# Designing an antibody Fv against a Poribacteria tetratricopeptide repeat protein

Target, a tetratricopeptide repeat protein from Poribacteria bacterium (residues unprefixed): MMQELNQECAETYYNRGLAHSKKGELELAIKDYTKAIELKPDYADAYYNRGGAFLRLGERQKAKSDLATARNLGSDAITAVDKILRDYDRAWKTLGNL

Starting Fv (heavy chain H:, light chain L:, each numbered sequentially): VH: EVQLVESGGGLVQPGGSLRLSCATSGYTFSTSNIHWVRQAPGKGLEWVASINPKDGSTNYNQRFKGRFTISLDKSKRTAYLQMNSLRAEDTAVYYCASLLGRGRHYWGQGTLVTVSS VL: DIQMTQSPSSLSASVGDRVTITCRASQSPGGIFLSFLHWYQQKPGKAPKVLISYASNLQSGVPSRFSGSGSGTDFTLTISSLQPEDFATYYCQHSWELPFTFGQGTKVEIK

The two are predicted to dock like this:
């Protein structure tokens, strides 16, 4: 079925994104996570890790959006996501960066 | 080219006051906080205070207990450090810094404050 | 407050040597995705200059012989082949929370 194929393809892009992220290739990781989300719009893990990649680039608003989406999709780390957002918000605000 | 230029240092007696200036150029003033960091002769670095140019909010190292006040003038792209009730241990080179995104950390050349009778 | 402890406090080395400086934080200066840990070089009479940001990001214009690594509470600055212009004092610094704190510094001297 098309849904099963999309989920399998989404996982492939997601895992490739993880590999890029481990190498510090953050823009490539974001591209792959984005493709995974296009194929599976409720892919909480892809939002979570794309949010992390955005944080590593200093893209605060994009990171906040993705981490909030991951929480709303029922991520097991819901409390951890809220803490992460507060901690990074505080840290970036202390620097004044946008 | 990003530049921060400190001025206003000099010799002052204990109990005196001094205002330092940090003139900035080469980046959008509102995109990063301004920080003051000092270094006593032959010693390490110590963070003093910061100000957010967007909303004017300030943070201070509690070691200075209200003796120092940071402020800004947006029209001049300049931050200030007002230092009151100065003590000999405040003798240091005072730097201002802007810690821009993607790790672009810029520092001024520093201005020397000497507190001596 | 997060305390930063550098090791060693000073070292003597020859041009061409590999130099390793460590920085230990009393608690992690970062979250799960990023360490807010930075390395600076300072020469006498000059302002600090950032070499490495966020543990491992080499700053523009900094020679590739400089590298940073580490996570959690343990961080390392490496100079793969020491050059005459690298004799300086090196500081780690965190910007994770206030107050920002610096390591005590590591002075790299010519042998």
């Amino acid at each position: 079925m098309m849904q099963e194929l999309n989920q399998e393809c989404a996982e492939t892009y997601y895992n490739r994104g993880l590999a890029h992220s481990k190498k510090g290739e953050l823009e490539l990781a974001i591209k792959d996570y984005t493709k995974a989300i296009e194929l599976k719009p409720d892919y909480a893990d892809a939002y979570y890790n794309r949010g992390g990649a955005f944080l590593r680039l200093g893209e605060r608003q994009k990171a906040k959006s993705d981490l909030a989406t991951a929480r709303n999709l029922g991520s097991d780390a819901i409390t951890a996501v809220d803490k992460i957002l507060r901690d990074y918000d505080r840290a970036w605000k202390t620097l004044g960066n946008l | 080219e990003v530049q921060l230029v400190e001025s206003g240092g000099g010799l002052v007696q204990p109990g005196g006051s001094l205002r330092l200036s940090c003139a900035t150029s080469g980046y959008t003033f509102s995109t990063s906080n301004i920080h003051w960091v000092r270094q006593a002769p032959g010693k390490g670095l110590e963070w003093v205070a910061s100000i957010n140019p967007k909303d004017g909010s300030t943070n201070y190292n509690q070691r200075f207990k209200g003796r120092f006040t940071i402020s800004l003038d947006k029209s001049k792209r300049t931050a200030y450090l007002q230092m009151n009730s100065l003590r000999a241990e405040d003798t240091a080179v005072y730097y201002c810094a802007s810690l821009l995104g993607r790790g672009r950390h810029y520092w001024g050349q520093g201005t020397l404050v000497t507190v001596s009778s | 407050d997060i305390q930063m402890t550098q090791s060693p406090s000073s070292l003597s080395a020859s041009v061409g040597d590999r130099v390793t400086i460590t920085c230990r934080a009393s608690q992690s200066p970062g979250g799960i995705f990023l360490s807010f840990l930075h390395w600076y070089q300072q020469k006498p009479g000059k302002a600090p200059k950032v070499l490495i940001s966020y543990a491992s990001n080499l700053q523009s214009g900094v020679p590739s012989r400089f590298s940073g690594s580490g996570s959690g509470t343990d961080f390392t600055l490496t100079i793969s082949s020491l050059q005459p212009e690298d004799f300086a004092t090196y500081y780690c610094q965190h910007s994770w929370e206030l107050p920002f704190t610096f390591g005590q510094g590591t002075k790299v001297e010519i042998k």

All structures and binding outcomes here were predicted, not measured.

## Design 1: H:p.Asn52Tyr/H:p.Leu100Gln/L:p.Trp96Arg

The predicted binding outlook was strongly negative. No reliable pose emerged. In CDR-L3, L:Trp96 had packed against target Asp87, Tyr88 and Ala91 and made a backbone hydrogen bond to Arg90, whereas both heavy-chain positions had contributed little. Exchanging a broad ring for a flexible cation was the likeliest cause, though not isolated. The starting Fv remained the template.

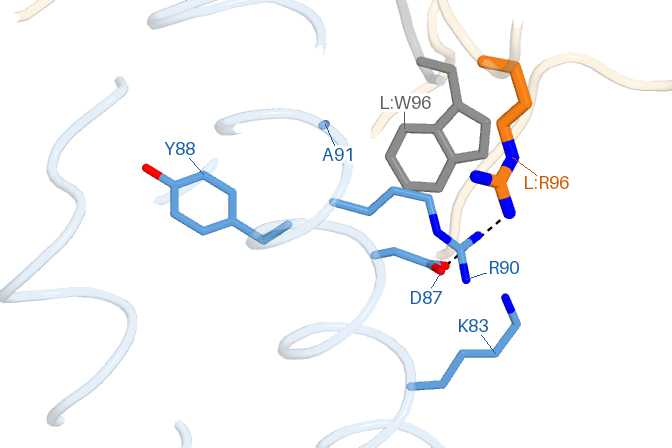
L:p.Trp96Arg beside target Asp87, Tyr88, Arg90 and Ala91, with the old side chain gray, the new one orange and the target blue. Dashes in these pictures mark polar contacts in a single prediction; the text goes by what most predictions agree on, which may be fewer bonds.

## Design 2: H:p.Leu100Ser/L:p.Ser95Ile

These substitutions were roughly neutral for predicted affinity. L:Ile95 packed on target Leu95, which the serine had only grazed, and H:Ser100 made no steady contact. However, H:Ser32 lost its hydrogen bond to Leu95 and H:Leu99 its packing there, perhaps cancelling the gain. The template stood.

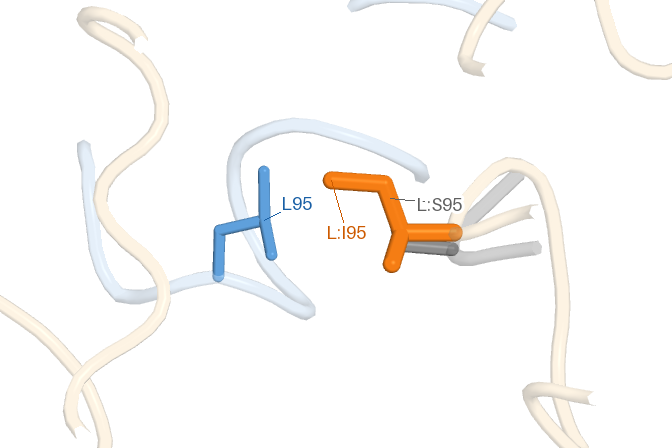
L:p.Ser95Ile beside target Leu95.

## Design 3: H:p.Leu99Gln/L:p.Leu34Tyr/L:p.Ser95Tyr

This combination was expected to weaken the complex. L:Tyr34 added packing on target Leu55 and a hydrogen bond to Trp92, and L:Tyr95 reached Leu95. But H:Gln99 lost the backbone bond to Asn97, while H:Ser32 and H:Asn33 lost theirs to Leu95. Added bulk apparently failed to repay the loosening of the target's C-terminus, and nothing was kept.

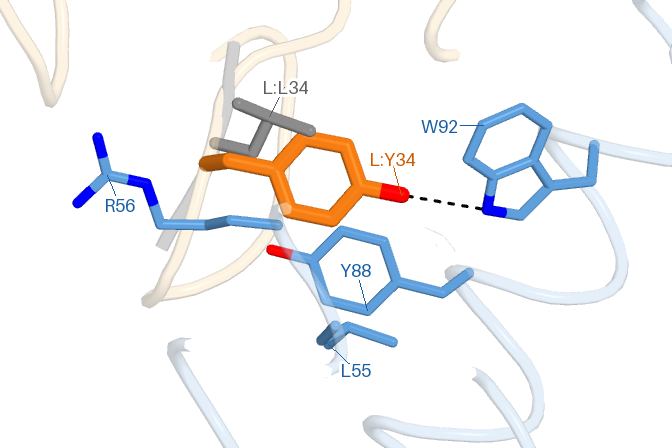
L:p.Leu34Tyr among target Leu55, Arg56, Tyr88 and Trp92.

## Design 4: H:p.Gly101Ile/L:p.Gly31Asn

The computed binding outlook was positive. In CDR-L1, where glycine had merely brushed target Tyr88, L:Asn31 packed on that ring and hydrogen-bonded to Asp87, as suits a small amide. H:Ile101 gave up the glycine's backbone bond to Asn97 and found no steady partner. The contacts pointed to the asparagine, but neither substitution was tried alone. Both entered the template.

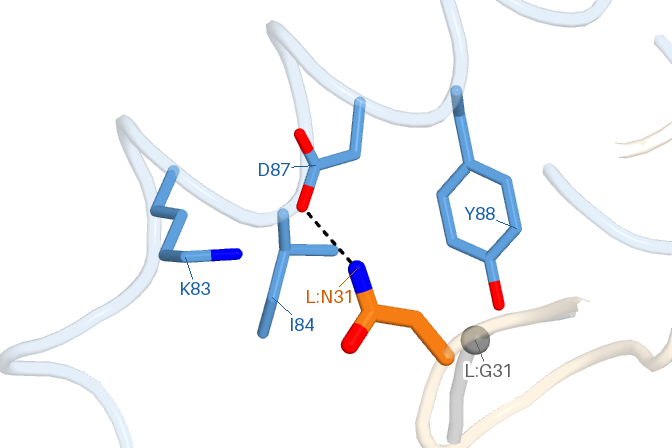
L:p.Gly31Asn near target Lys83, Ile84, Asp87 and Tyr88.

## Design 5: H:p.Arg102Leu/L:p.Phe36His

This pair sharply reduced predicted affinity. The complex could no longer be placed with confidence. L:Phe36 had lain against target Tyr88, Ala91, Trp92 and Leu95, a hydrophobic patch probably ill suited to a smaller, polar ring. In CDR-H3, leucine also removed the arginine that had bonded to the Leu57 backbone. Neither was retained.

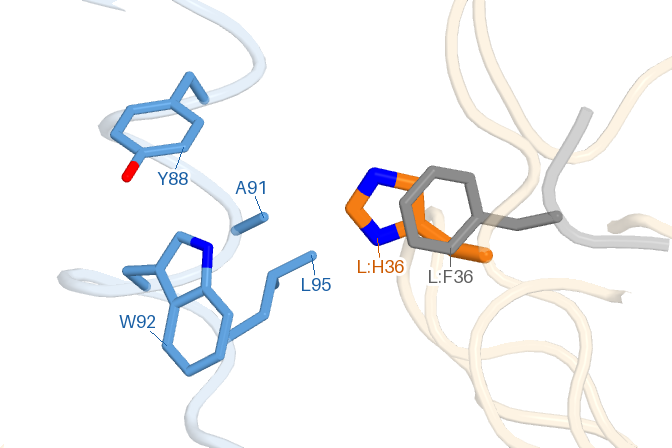
L:p.Phe36His with target Tyr88, Ala91, Trp92 and Leu95.

## Design 6: H:p.Leu100Gly/L:p.Phe36Asp/L:p.Phe100Met

These substitutions were expected to loosen the complex. L:Asp36 only skimmed target Ala91, leaving a charge where the ring had packed. L:Met100 kept Thr94 but lost Leu95, which H:Gly100 hardly reached. Removing both phenylalanines probably left Leu95 poorly covered, and the template was unchanged.

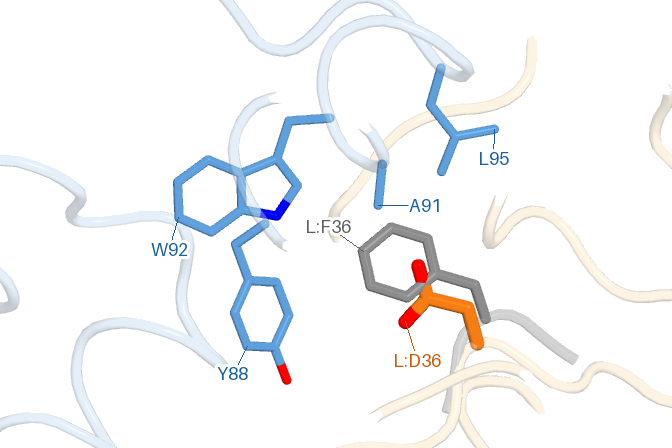
L:p.Phe36Asp with target Tyr88, Ala91, Trp92 and Leu95.

## Design 7: H:p.Thr31Ile/L:p.Phe36Leu/L:p.Phe100Tyr

The modelled outlook for binding was negative. H:Ile31 gained a backbone bond to target Asn97, and L:Tyr100 traded packing on Thr94 and Leu95 for a hydrogen bond to Thr94. L:Leu36 made only glancing contact with Tyr88 and Ala91, suggesting that hydrophobicity could not replace the ring's reach. The template held.

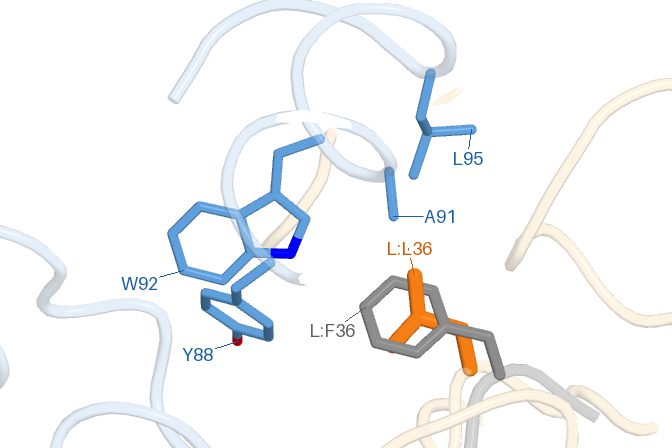
L:p.Phe36Leu with target Tyr88, Ala91, Trp92 and Leu95.

## Design 8: H:p.Asn33Gln/H:p.Leu99Tyr/L:p.Trp96Val

This set greatly lowered predicted affinity. No credible pose remained. In CDR-H1, H:Asn33 had hydrogen-bonded to the target backbone at Lys93, Thr94 and Leu95, a geometry that a longer amide could upset. Valine removed the L:Trp96 ring from the target helix, and tyrosine replaced a leucine packed on Leu95. Their effects could not be separated, and all were dropped.

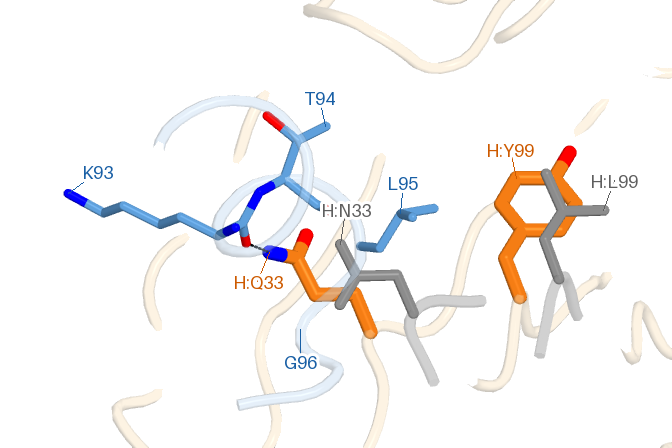
H:p.Asn33Gln/H:p.Leu99Tyr along target Lys93, Thr94, Leu95 and Gly96.

## Design 9: H:p.Arg102Lys/L:p.Phe33Tyr/L:p.Leu34His

These changes were expected to weaken the complex severely. The binding arrangement became uncertain. L:Phe33 had packed on target Tyr48, Gly52, Leu55 and Tyr88, possibly leaving no room for a hydroxyl. Histidine replaced a leucine resting on Arg56 and Tyr88, and lysine shortened the side chain that had reached Leu57. The template stayed.

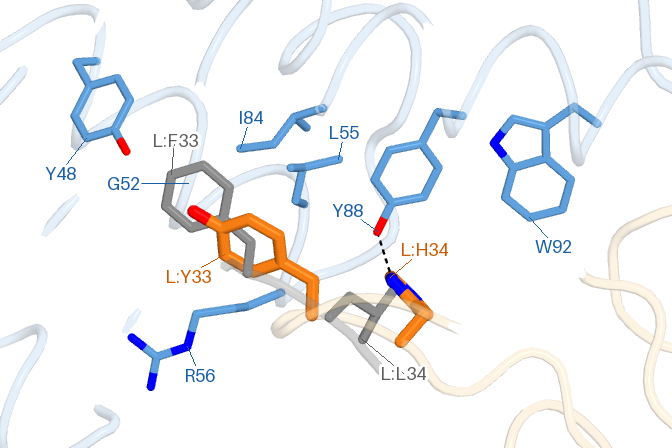
L:p.Phe33Tyr/L:p.Leu34His among target Tyr48, Gly52, Leu55, Arg56 and Tyr88.

## Design 10: H:p.Asp55Leu/H:p.Arg102Leu

The predicted outlook was unfavorable. Neither leucine engaged the target. H:Asp55 had only brushed Lys93, but H:Arg102 had bonded to the Leu57 backbone, which a leucine side chain cannot do. L:Phe36 also slipped off Leu95, and the pair was discarded. A pose survived here, hinting that L:His36 had contributed to the collapse in design 5.

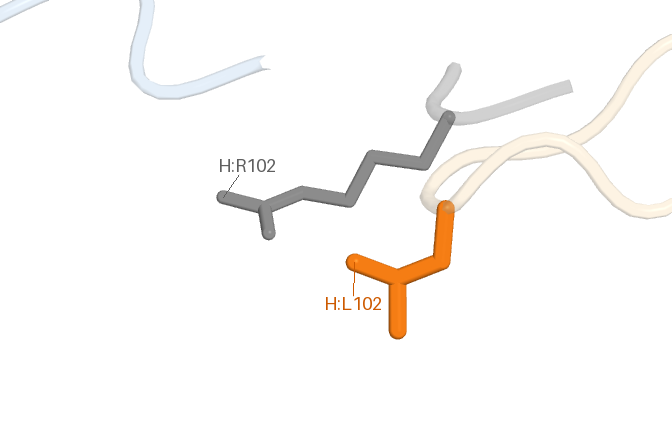
H:p.Arg102Leu, with the old binder laid onto the new pose and no target residue close enough to draw.

## Design 11: H:p.Leu100Gln/H:p.Arg102Tyr

These substitutions reduced computed affinity. H:Tyr102 exchanged the arginine's hydrogen bond for packing on target Arg56, Leu57 and Gly58, while H:Gln100 made no lasting contact. Meanwhile L:Asn31 lost Asp87 and Tyr88, and L:Leu34 its backbone bond to Tyr88. The new packing seemingly came at the expense of CDR-L1, and the template was retained.

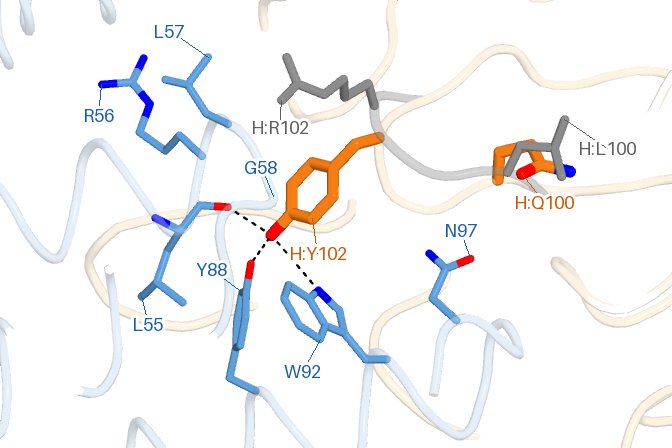
H:p.Arg102Tyr/H:p.Leu100Gln with target Arg56, Leu57, Gly58 and Asn97.

## Design 12: H:p.Thr31Ser/H:p.Leu99Tyr/L:p.Leu34Gln

This combination was expected to strengthen the complex. H:Ser31 and H:Tyr99 each gained a backbone bond to target Asn97, the tyrosine still packed on Leu95, and H:Lys54 now bonded to the Gly96 backbone. L:Gln34 stayed against Arg56 and hydrogen-bonded to Tyr88 through its amide. A better-secured target C-terminus plausibly outweighed the loss of the bond from L:Asn31 to Asp87. H:Tyr99 was thus unlikely to have sunk design 8 alone. All three joined the template.

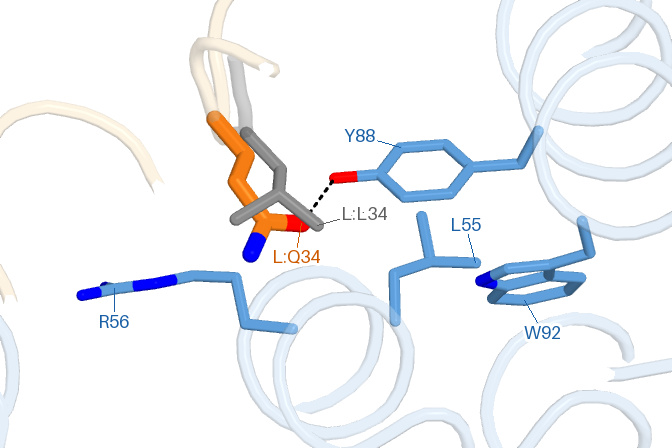
L:p.Leu34Gln among target Leu55, Arg56, Tyr88 and Trp92.

## Design 13: H:p.Ser32Leu/L:p.Ser95Thr/L:p.Glu97Ser

The predicted binding outlook was about neutral. H:Leu32 lost the serine's bond to the target Leu95 backbone, and H:Ser31 and H:Lys54 also released the C-terminal loop. New packing, by L:Thr95 on Leu95 and H:Ile101 on Trp92, may have compensated. L:Ser97, like the glutamate, scarcely met Arg90. The template did not change.

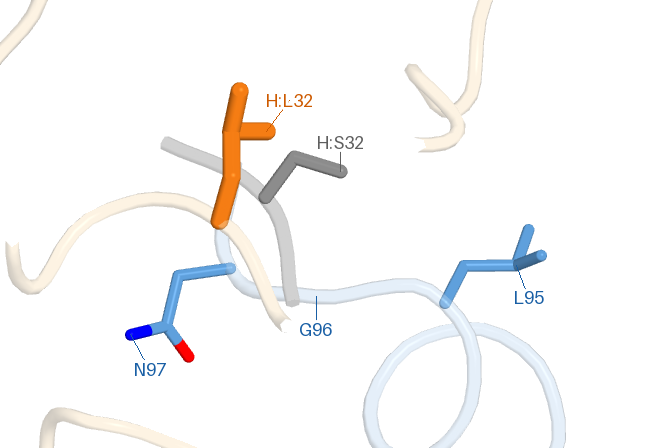
H:p.Ser32Leu beside target Leu95, Gly96 and Asn97.

## Design 14: H:p.Ser32Gly/H:p.Tyr99Lys/H:p.Ile101Leu

These substitutions lowered predicted affinity. H:Gly32 had no hydroxyl to offer the target Leu95 backbone, and H:Lys99 lost both the Leu95 packing and the Asn97 bond. H:Leu101 rested on Asn97, as the template's isoleucine by now did. H:Ser31 and H:Lys54 again let go, this time without compensating packing, and the design was set aside.

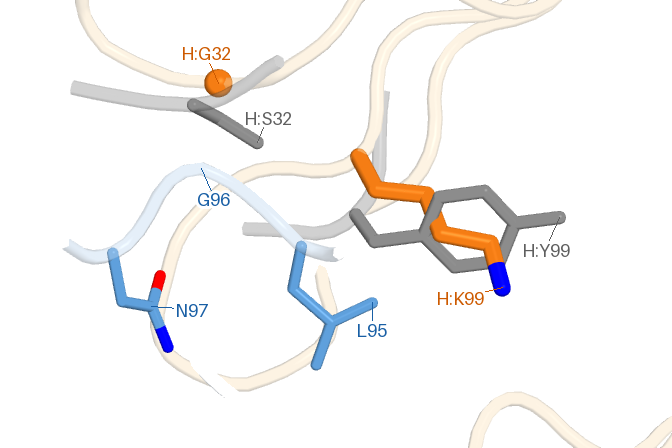
H:p.Tyr99Lys/H:p.Ser32Gly beside target Leu95, Gly96 and Asn97.

## Design 15: H:p.Ser32Tyr/L:p.Phe36Met

This pair was expected to weaken the complex substantially. L:Met36 packed on target Tyr88, Ala91 and Trp92 but missed Leu95, and H:Tyr32 lost the serine's bond to that residue. Bonds to Gly96 and Asn97 also disappeared. A new salt bridge from H:Arg102 to Glu59 apparently could not offset this, so the template stood.

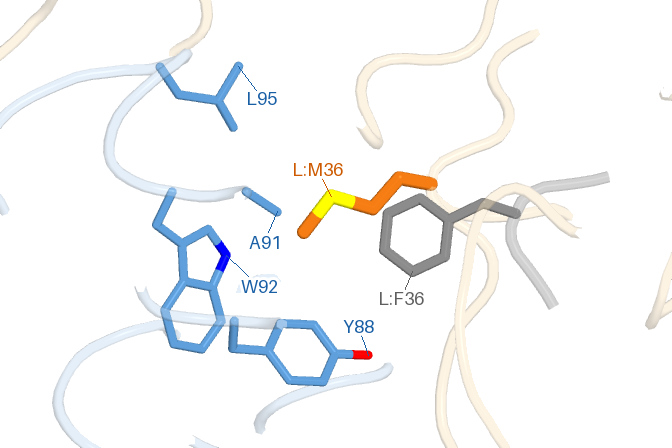
L:p.Phe36Met with target Tyr88, Ala91, Trp92 and Leu95.

## Design 16: H:p.Ser31Thr/H:p.Tyr99Leu/L:p.Gln34Met

The computed outlook was strongly negative. Both heavy-chain reversions lost their backbone bonds to target Asn97, and H:Leu99 only grazed Leu95. L:Met34 still lay on Arg56 but lacked the amide that had bonded to Tyr88. This supported the design 12 substitutions as a group without ranking them, and they stayed in the template.

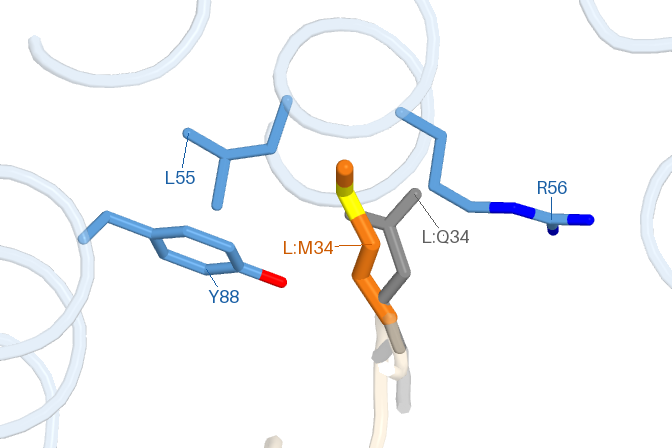
L:p.Gln34Met near target Leu55, Arg56 and Tyr88.

## The final design

Design 12 was the best overall, with a confidently modelled interface and far better predicted binding than the start. It carried H:p.Thr31Ser/H:p.Leu99Tyr/H:p.Gly101Ile/L:p.Gly31Asn/L:p.Leu34Gln.

Final sequence: VH: EVQLVESGGGLVQPGGSLRLSCATSGYTFSSSNIHWVRQAPGKGLEWVASINPKDGSTNYNQRFKGRFTISLDKSKRTAYLQMNSLRAEDTAVYYCASYLIRGRHYWGQGTLVTVSS VL: DIQMTQSPSSLSASVGDRVTITCRASQSPGNIFQSFLHWYQQKPGKAPKVLISYASNLQSGVPSRFSGSGSGTDFTLTISSLQPEDFATYYCQHSWELPFTFGQGTKVEIK

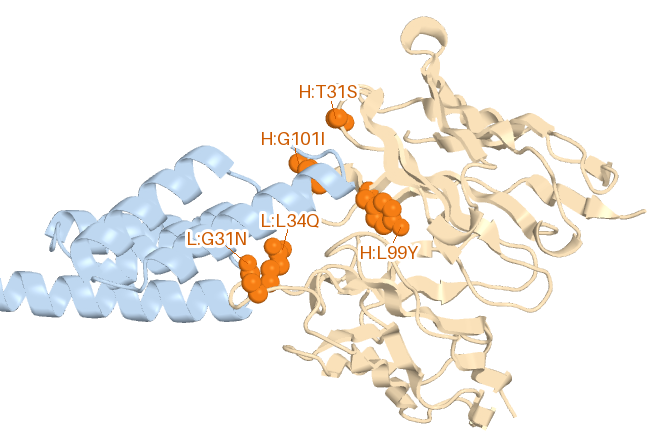
The whole final complex, with the target pale blue, the binder pale orange and the substituted side chains as orange spheres.

## What this target wanted

The predictions favored aromatic cover for the target's helices: L:Phe33 on Tyr48, Gly52 and Leu55, L:Phe36 on Tyr88, Ala91 and Leu95, L:Trp96 on Asp87 and Ala91, and L:Phe100 on Thr94 and Leu95. Every design replacing one of these fared worse, although always alongside other substitutions. Around Tyr88, they favored the amides of L:Asn31 and L:Gln34.

At the target's C-terminus, the models preferred hydrogen bonds, largely to its backbone, from small polar residues at H:31 to H:33 and from H:Lys54, with H:Tyr99 packed on Leu95. H:Arg102, finally salt-bridged to Glu27, was also best kept. The changes to avoid were removing the aromatic rings, altering H:Asn33, and adding bulk at the cost of the hold on Leu95 through Asn97.